Our target was a serine acetyltransferase from Bacteroidia, possibly just one domain of it. The site was a largely helical surface of aromatic and aliphatic side chains, with several lysines and arginines alongside.

The target sequence was: MHTKEDKYIRFIRLYCKLFSWRVTKPIAKTLYWLNRLVFSCDIPCSVKIGKNLHLPHFGLGVVVHPRTIIGNNVKIYQQVTIGVRKPGISSTISIGNDVILGAGCKILGCGEMSIGNNVKVGANSVVLHSVPDNVTVTGIPAKIVEK

We began with this 80-residue minibinder: SEEREEEVLEKLLENPDDLSPEDARVLERLFAAAKGQTFVIARYMYRYVIFGDEEAFEGAFEILVRALREAEERERRRRN

Backbone model:
């Protein structure tokens, strides 16, 4: 069933939508910077966002790489970084469906990187490589947790 | 029409993923006409979406519609 998303998520969708049109890109960038200033949340206008995103605490301290694709039913806790390990290497980071990114975790890509569907990333974990579907990873560096 | 433009602006601010291609064309005309007022429009949109400030919606709409009407009037006069 389609339910109303949280107002904060709709605001982020708004500036991402405005960014897709040439005439409104300046407005999109202004709204992105207001978000940075008011909520300390860095989700660039270029990020692709699926349905039912949940950002506890208005995404406080969240930083997302511009070339990120986020699937459906994803929860991103505060202080999460979706970024890259090496400057100058083109990276694309894909987050699957039904993913939970625990508070403070770091998803650090180098080239193409994917987090699979139904994945949980433990708080403060550092993920350096793609993660298959249906697992929990934790630690520094993050490793799959055995049952 | 002004009613159509208001409906499309509200849809943009409330459910941007529901915009039709025709809606997008209306919005592009509105925003193109008012491109000199980017920061003011952004602040109104922010106040409306984040804080529910209904006066901010009216402020953004008035700027956009006024700019469009002025642009249309200038175009009409150029043809004469």
């Amino acid at each position: 069933m389609h339910t109303k998303e949280d107002k904060y998520i709709r605001f982020i969708r708004l500036y991402c939508k405005l960014f897709s049109w040439r005439v409104t890109k300046p407005i999109a960038k202004t709204l992105y910077w207001l978000n940075r200033l008011v909520f300390s949340c860095d989700i660039p206008c270029s990020v692709k966002i699926g349905k039912n995103l949940h950002l506890p605490h208005f995404g406080l301290g969240v930083v997302v790489h511009p070339r990120t694709i986020i699937g459906n039913n994803v929860k991103i806790y505060q202080q999460v970084t979706i970024g890259v390990r090496k400057p100058g290497i083109s990276s694309t980071i894909s987050i699957g469906n039904d993913v939970i990114l625990g508070a403070g975790c770091k998803i650090l890509g180098c080239g193409e990187m994917s987090i699979g569907n139904n994945v949980k990333v433990g708080a403060n974990s550092v993920v350096l490589h793609s993660v298959p579907d249906n697992v929990t990873v934790t630690g520094i560096p993050a490793k799959i947790v055995e049952k | 029409s002004e009613e159509r433009e208001e409906e499309v602006l509200e849809k943009l601010l409330e459910n941007p993923d529901d915009l039709s291609p025709e809606d997008a064309r209306v919005l592009e005309r509105l925003f193109a006409a008012a491109k000199g007022q980017t920061f003011v429009i952004a602040r109104y949109m922010y106040r409306y979406v984040i804080f529910g400030d209904e006066e901010a919606f009216e402020g953004a709409f008035e700027i956009l519609v006024r700019a469009l009407r002025e642009a249309e009037e200038r175009e009409r006069r150029r043809r004469n």

Structures and outcomes alike were computed, so nothing I say about binding rests on an experiment. Every mutation was in the binder, and each step was compared with the parent sequence, the best design up to that point.

We started with valines in place of Phe31 and Ile41, and computed binding went down. Val31 still touched the target's Thr24 and Ile27 and added Val23, while position 41 only grazed Ile27, as before. Elsewhere, a backbone hydrogen bond to the target's Lys7 disappeared. Smaller side chains may have filled the interface less well, but neither mutation was tested alone.

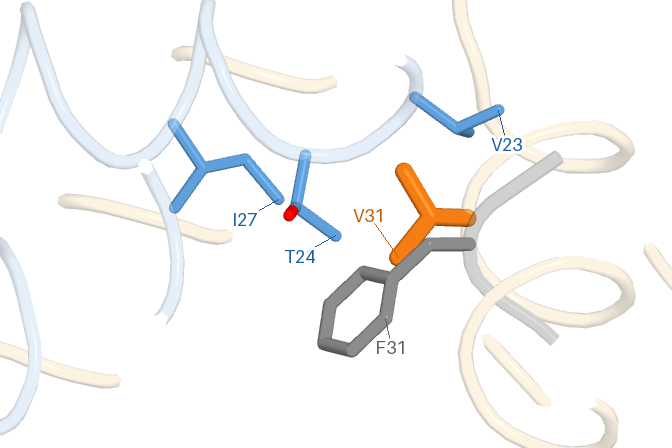
Valine in place of Phe31 beside the target's Val23, Thr24 and Ile27, with the old side chain gray, the new one orange and target residues blue, as in all the close-ups. These views use one predicted model apiece and draw its polar contacts as dashes; the text counts only contacts that most of the models share.

Methionine in place of Leu12 left computed binding about level. Leucine had rested on the target's Leu14 and Leu18, and methionine kept only Leu18. With small gains and losses elsewhere, one hydrophobic chain apparently served as well as the other.

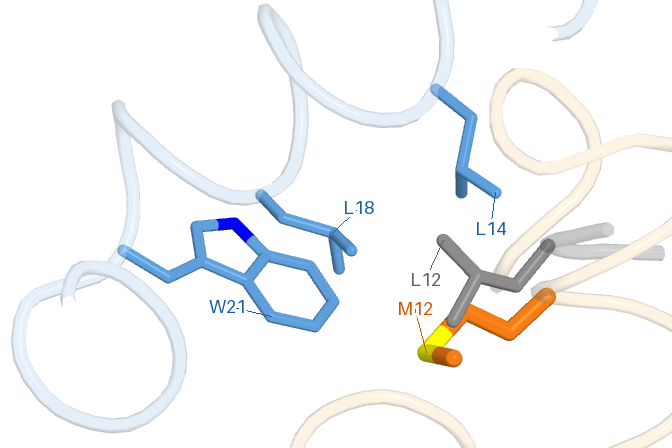
Methionine in place of Leu12, near the target's Leu14, Leu18 and Trp21.

Next came the same methionine with alanine in place of Tyr46, for a predicted loss. Tyrosine had lain against the target's Phe11, Leu34 and Val38, whereas alanine hardly reached that patch. Since methionine alone had been neutral, the missing ring was the likely cause.

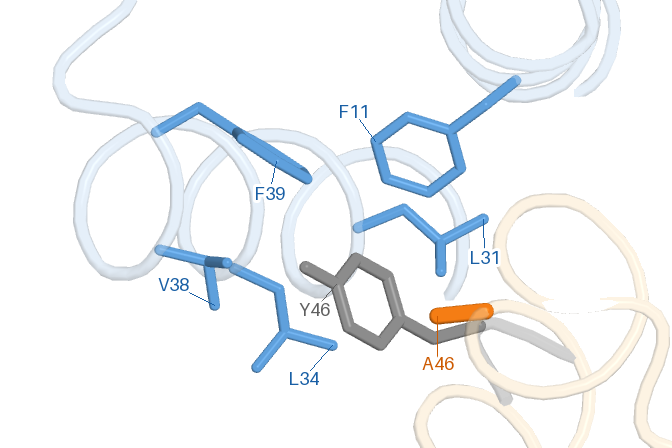
Alanine in place of Tyr46, with the target's Phe11, Leu34 and Val38.

With leucine in place of Ala42 and tryptophan in place of Gly52, computed binding fell sharply. Ala42 had sat against the target's Thr30 and Leu31, and Gly52, in a loop, had no consistent partner. The variant could not be placed reliably on the target. Crowding at 42 or strain in the loop could each have been responsible.

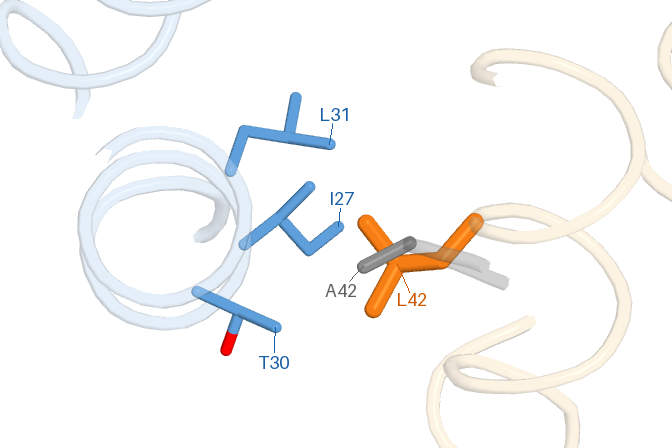
Leucine in place of Ala42, by the target's Ile27, Thr30 and Leu31.

Serine in place of Pro16, together with arginine in place of Ala32, brought a large predicted loss. The proline had nestled against the target's Arg13, Leu14 and Lys17, while Ala32 just brushed Val23. No dependable binding arrangement emerged. Perhaps the loop missed proline's rigidity, or arginine suited this basic surface poorly.

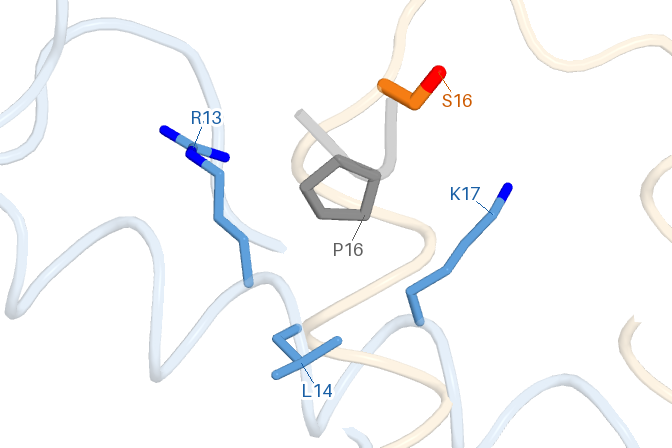
Serine in place of Pro16, laid onto the earlier pose near the target's Arg13, Leu14 and Lys17.

Serine in place of Ala42 made little difference to computed binding. It kept the contact with the target's Thr30 and gave up Leu31, suggesting that a small side chain could be polar here.

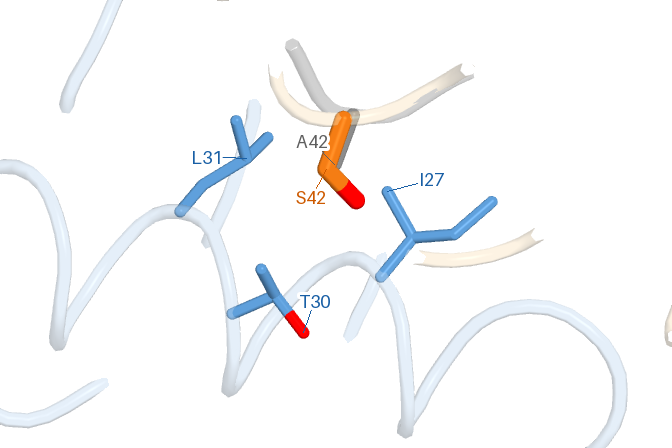
Serine in place of Ala42, facing the target's Ile27, Thr30 and Leu31.

For glutamine in place of Glu14, the prediction was essentially unchanged. A salt bridge to the target's Arg10 became hydrogen bonds to the same residue, one involving backbone. A neutral polar partner seemed to be enough.

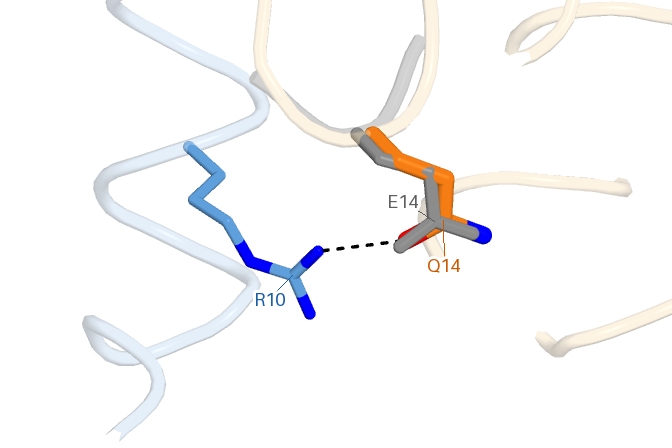
Glutamine in place of Glu14, next to the target's Arg10.

Then came glutamate in place of Leu19 and isoleucine in place of Thr38, and computed binding dropped steeply. Leu19 had leaned on the target's Trp21, but glutamate found no lasting partner. The binder shifted, and position 38 moved from the target's Pro26 and Ile27 to Thr30 and Leu34. Replacing a hydrophobic contact with a charge was plausibly costly, though the branched isoleucine may also have disturbed the fit.

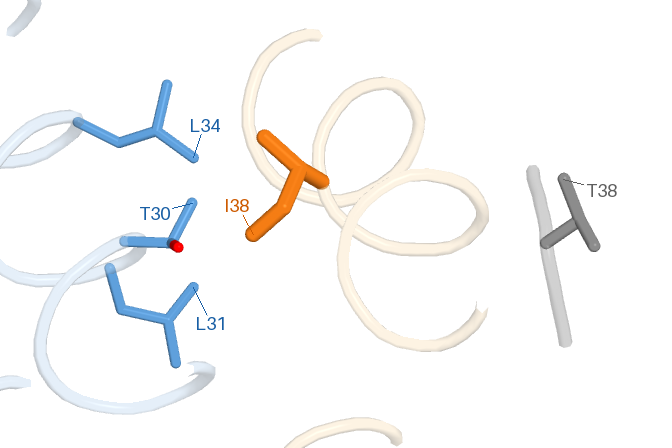
Isoleucine in place of Thr38 near the target's Thr30, Leu31 and Leu34, with the old binder laid onto the new pose.

Valine in place of Tyr46 and tyrosine in place of Val49 produced a predicted loss. Position 46 kept the target's Phe11 and Leu34 but lost Val38, while position 49 added Arg10 and Leu14 to its contact with Phe11. The backbone hydrogen bond to the target's Lys7 also went. A ring one helical turn along apparently did not substitute for a ring at 46.

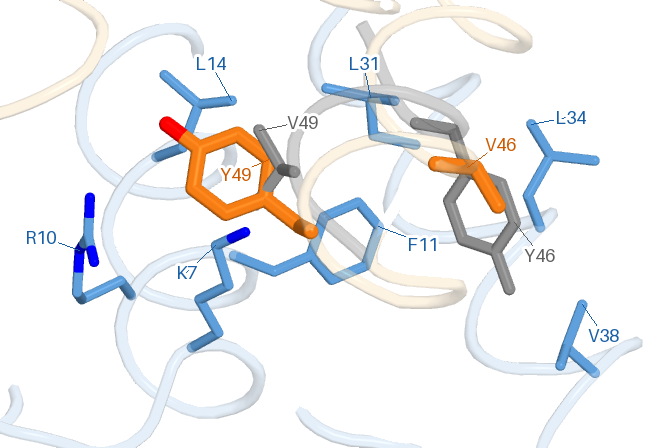
Valine in place of Tyr46 and tyrosine in place of Val49, around the target's Arg10, Phe11, Leu14, Leu34 and Val38.

With glutamine in place of Glu28, computed binding went up. Glutamate had only skimmed the target's Trp21 and Val23, and glutamine settled against both. A neutral amide is easier to strip of water than a carboxylate, which may explain the closer approach to these nonpolar groups. This design became the parent sequence.

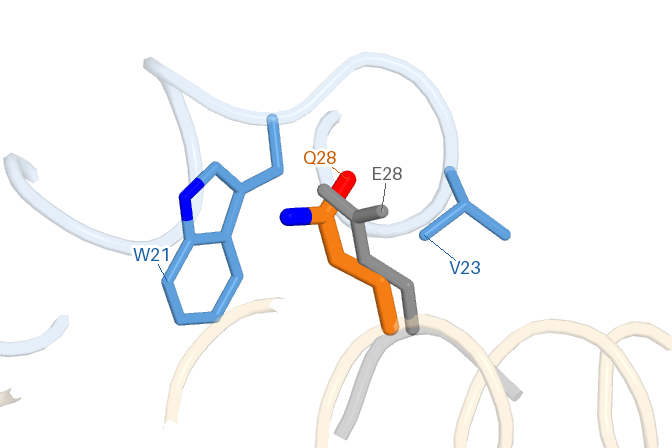
Glutamine in place of Glu28, beside the target's Trp21 and Val23.

Arginine in place of Tyr46 sent computed binding far down. The ring had covered the target's Phe11, Leu34 and Val38, and with arginine the model gave no trustworthy placement. This hydrophobic patch probably could not accommodate a charge.

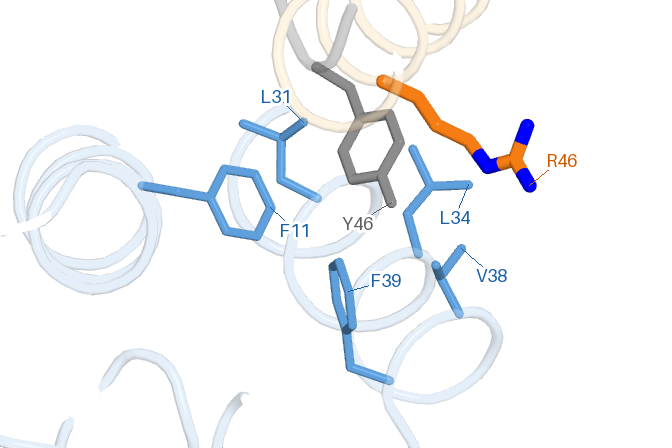
Arginine in place of Tyr46, laid onto the earlier pose by the target's Phe11, Leu34 and Val38.

Phenylalanines in place of Leu27 and Tyr46 yielded a predicted gain. Position 27 traded the target's Trp21 for Leu18 and Thr24. Position 46 retained the target's Phe11, Leu34 and Val38 and also reached its Phe39. The binder's Asp17 gained a salt bridge to the target's Lys17 as well. A larger hydrophobic face at 27 and a ring without its hydroxyl at 46 could both have helped, and I could not divide the credit. Both joined Gln28 in the parent sequence.

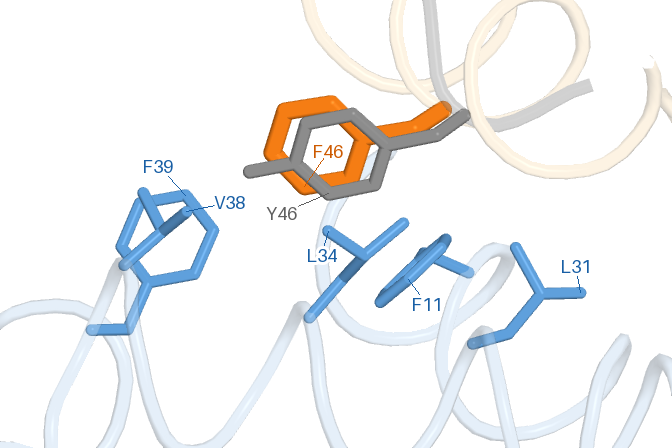
Phenylalanine in place of Tyr46, among the target's Phe11, Leu34, Val38 and Phe39.

Leucine in place of Gln28 caused a large predicted loss. Both residues touched the target's Trp21, so that contact did not explain it. Elsewhere, the binder's Asp17 lost the target's Lys17, and its Phe27 lost Thr24. With glutamine ahead of both glutamate and leucine, the position seemed to prefer a polar but uncharged group.

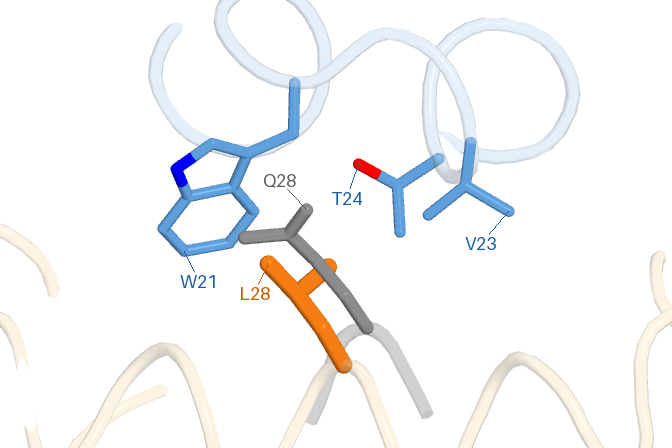
Leucine in place of Gln28, near the target's Trp21, Val23 and Thr24.

Computed binding went down heavily with glutamate in place of Asp17 and tyrosine in place of Ala32. Aspartate had formed salt bridges with the target's Arg13 and Lys17, which the longer glutamate scarcely met. Tyrosine, like alanine, only brushed the target's Val23, and the binder's Phe27, Gln28 and Phe31 each lost a contact. Misplaced charge, added bulk or both may have loosened this region.

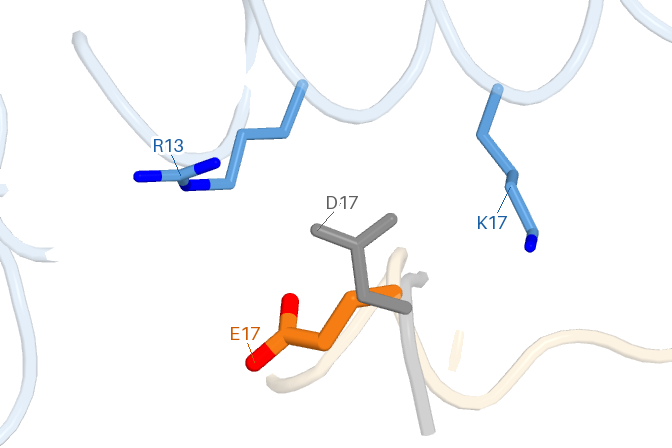
Glutamate in place of Asp17, with the target's Arg13 and Lys17.

Valine in place of Ala32 left computed binding roughly where it was. It made firmer contact with the target's Val23, but the binder's Thr38 slipped off the target's Pro26. There appeared to be room for a modest side chain, without any reward.

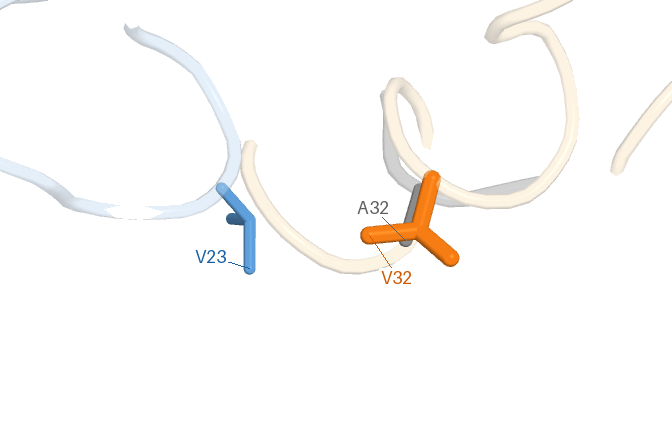
Valine in place of Ala32, against the target's Val23.

Leucine in place of Ile50 gave neither a predicted gain nor a loss. It preserved the contacts with the target's Tyr8, Phe11 and Phe39 without the backbone hydrogen bond to Lys7. Covering those rings probably mattered more than that bond.

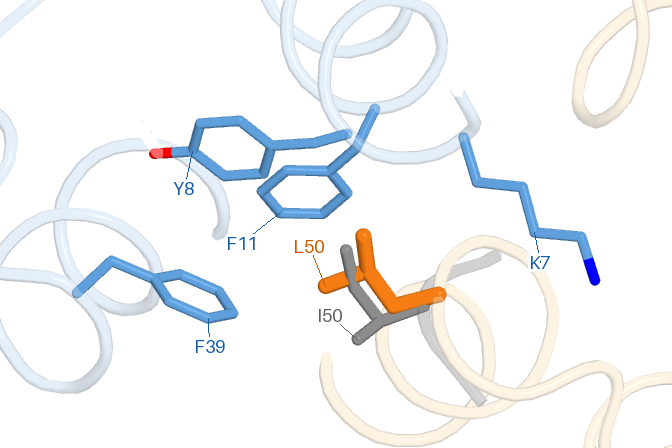
Leucine in place of Ile50, by the target's Lys7, Tyr8, Phe11 and Phe39.

With valine in place of Pro16 and threonine in place of Ile50, computed binding declined. Valine retained the target's Arg13, Leu14 and Lys17, but threonine kept only Phe11, losing Tyr8, Phe39 and the bond to Lys7. The binder's Leu12, Leu13 and Leu19 also shed contacts. A smaller, polar residue at 50 was a plausible cause, as was a more flexible loop.

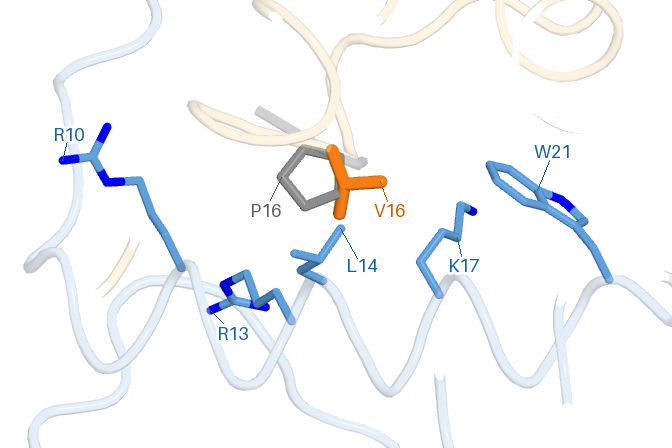
Valine in place of Pro16, near the target's Arg13, Leu14 and Lys17.

Alanine in place of Val49 held computed binding about steady. It still touched the target's Phe11, so valine's extra bulk seemed dispensable. The binder's Ile50 lost its backbone hydrogen bond to the target's Lys7, again at little apparent cost.

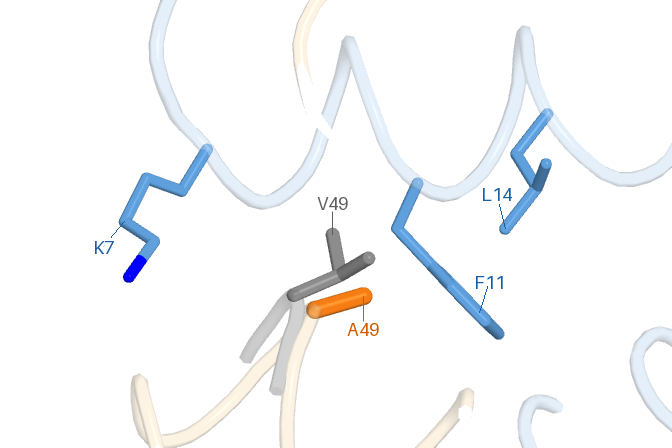
Alanine in place of Val49, beside the target's Lys7, Phe11 and Leu14.

The best design overall therefore carried three mutations: phenylalanine in place of Leu27, glutamine in place of Glu28 and phenylalanine in place of Tyr46. Its interface was modelled with confidence, and its predicted binding was far above that of the starting design.

Its sequence was: SEEREEEVLEKLLENPDDLSPEDARVFQRLFAAAKGQTFVIARYMFRYVIFGDEEAFEGAFEILVRALREAEERERRRRN

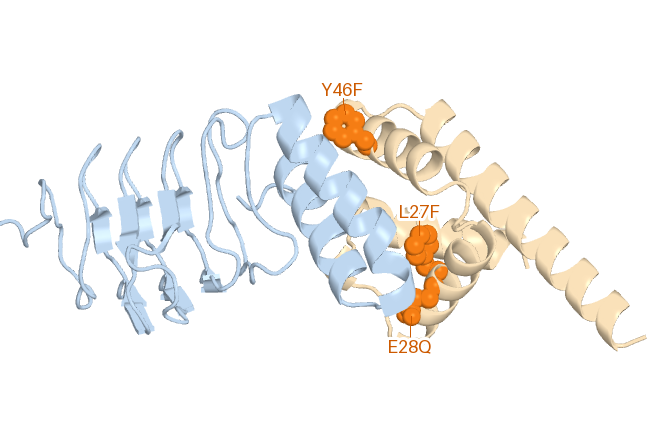
The whole final complex, with the target pale blue, the binder pale orange and the side chains that differ from the start as orange spheres.

So what did this target want? The predictions favored an aromatic ring at binder position 46, over the target's Phe11, Leu34, Val38 and Phe39, with isoleucine or leucine at 50 beside it. They favored a neutral amide at 28 against the target's Trp21. The best design also had phenylalanines at 27 and 31 around the target's Thr24, Leu19 on its Trp21, and Pro16 and Asp17 against its Arg13 and Lys17, though none of these was tested alone. Position 14 accepted glutamate or glutamine opposite the target's Arg10, and small side chains sufficed at 32, 42 and 49.

The clearest things to avoid, by these predictions, were arginine or a small residue at 46 and leucine at 28. With less certainty, because they came in pairs, I would add bulk at 32 or 42, a charge at 19, a longer acid at 17, a polar residue at 50 and giving up the proline at 16.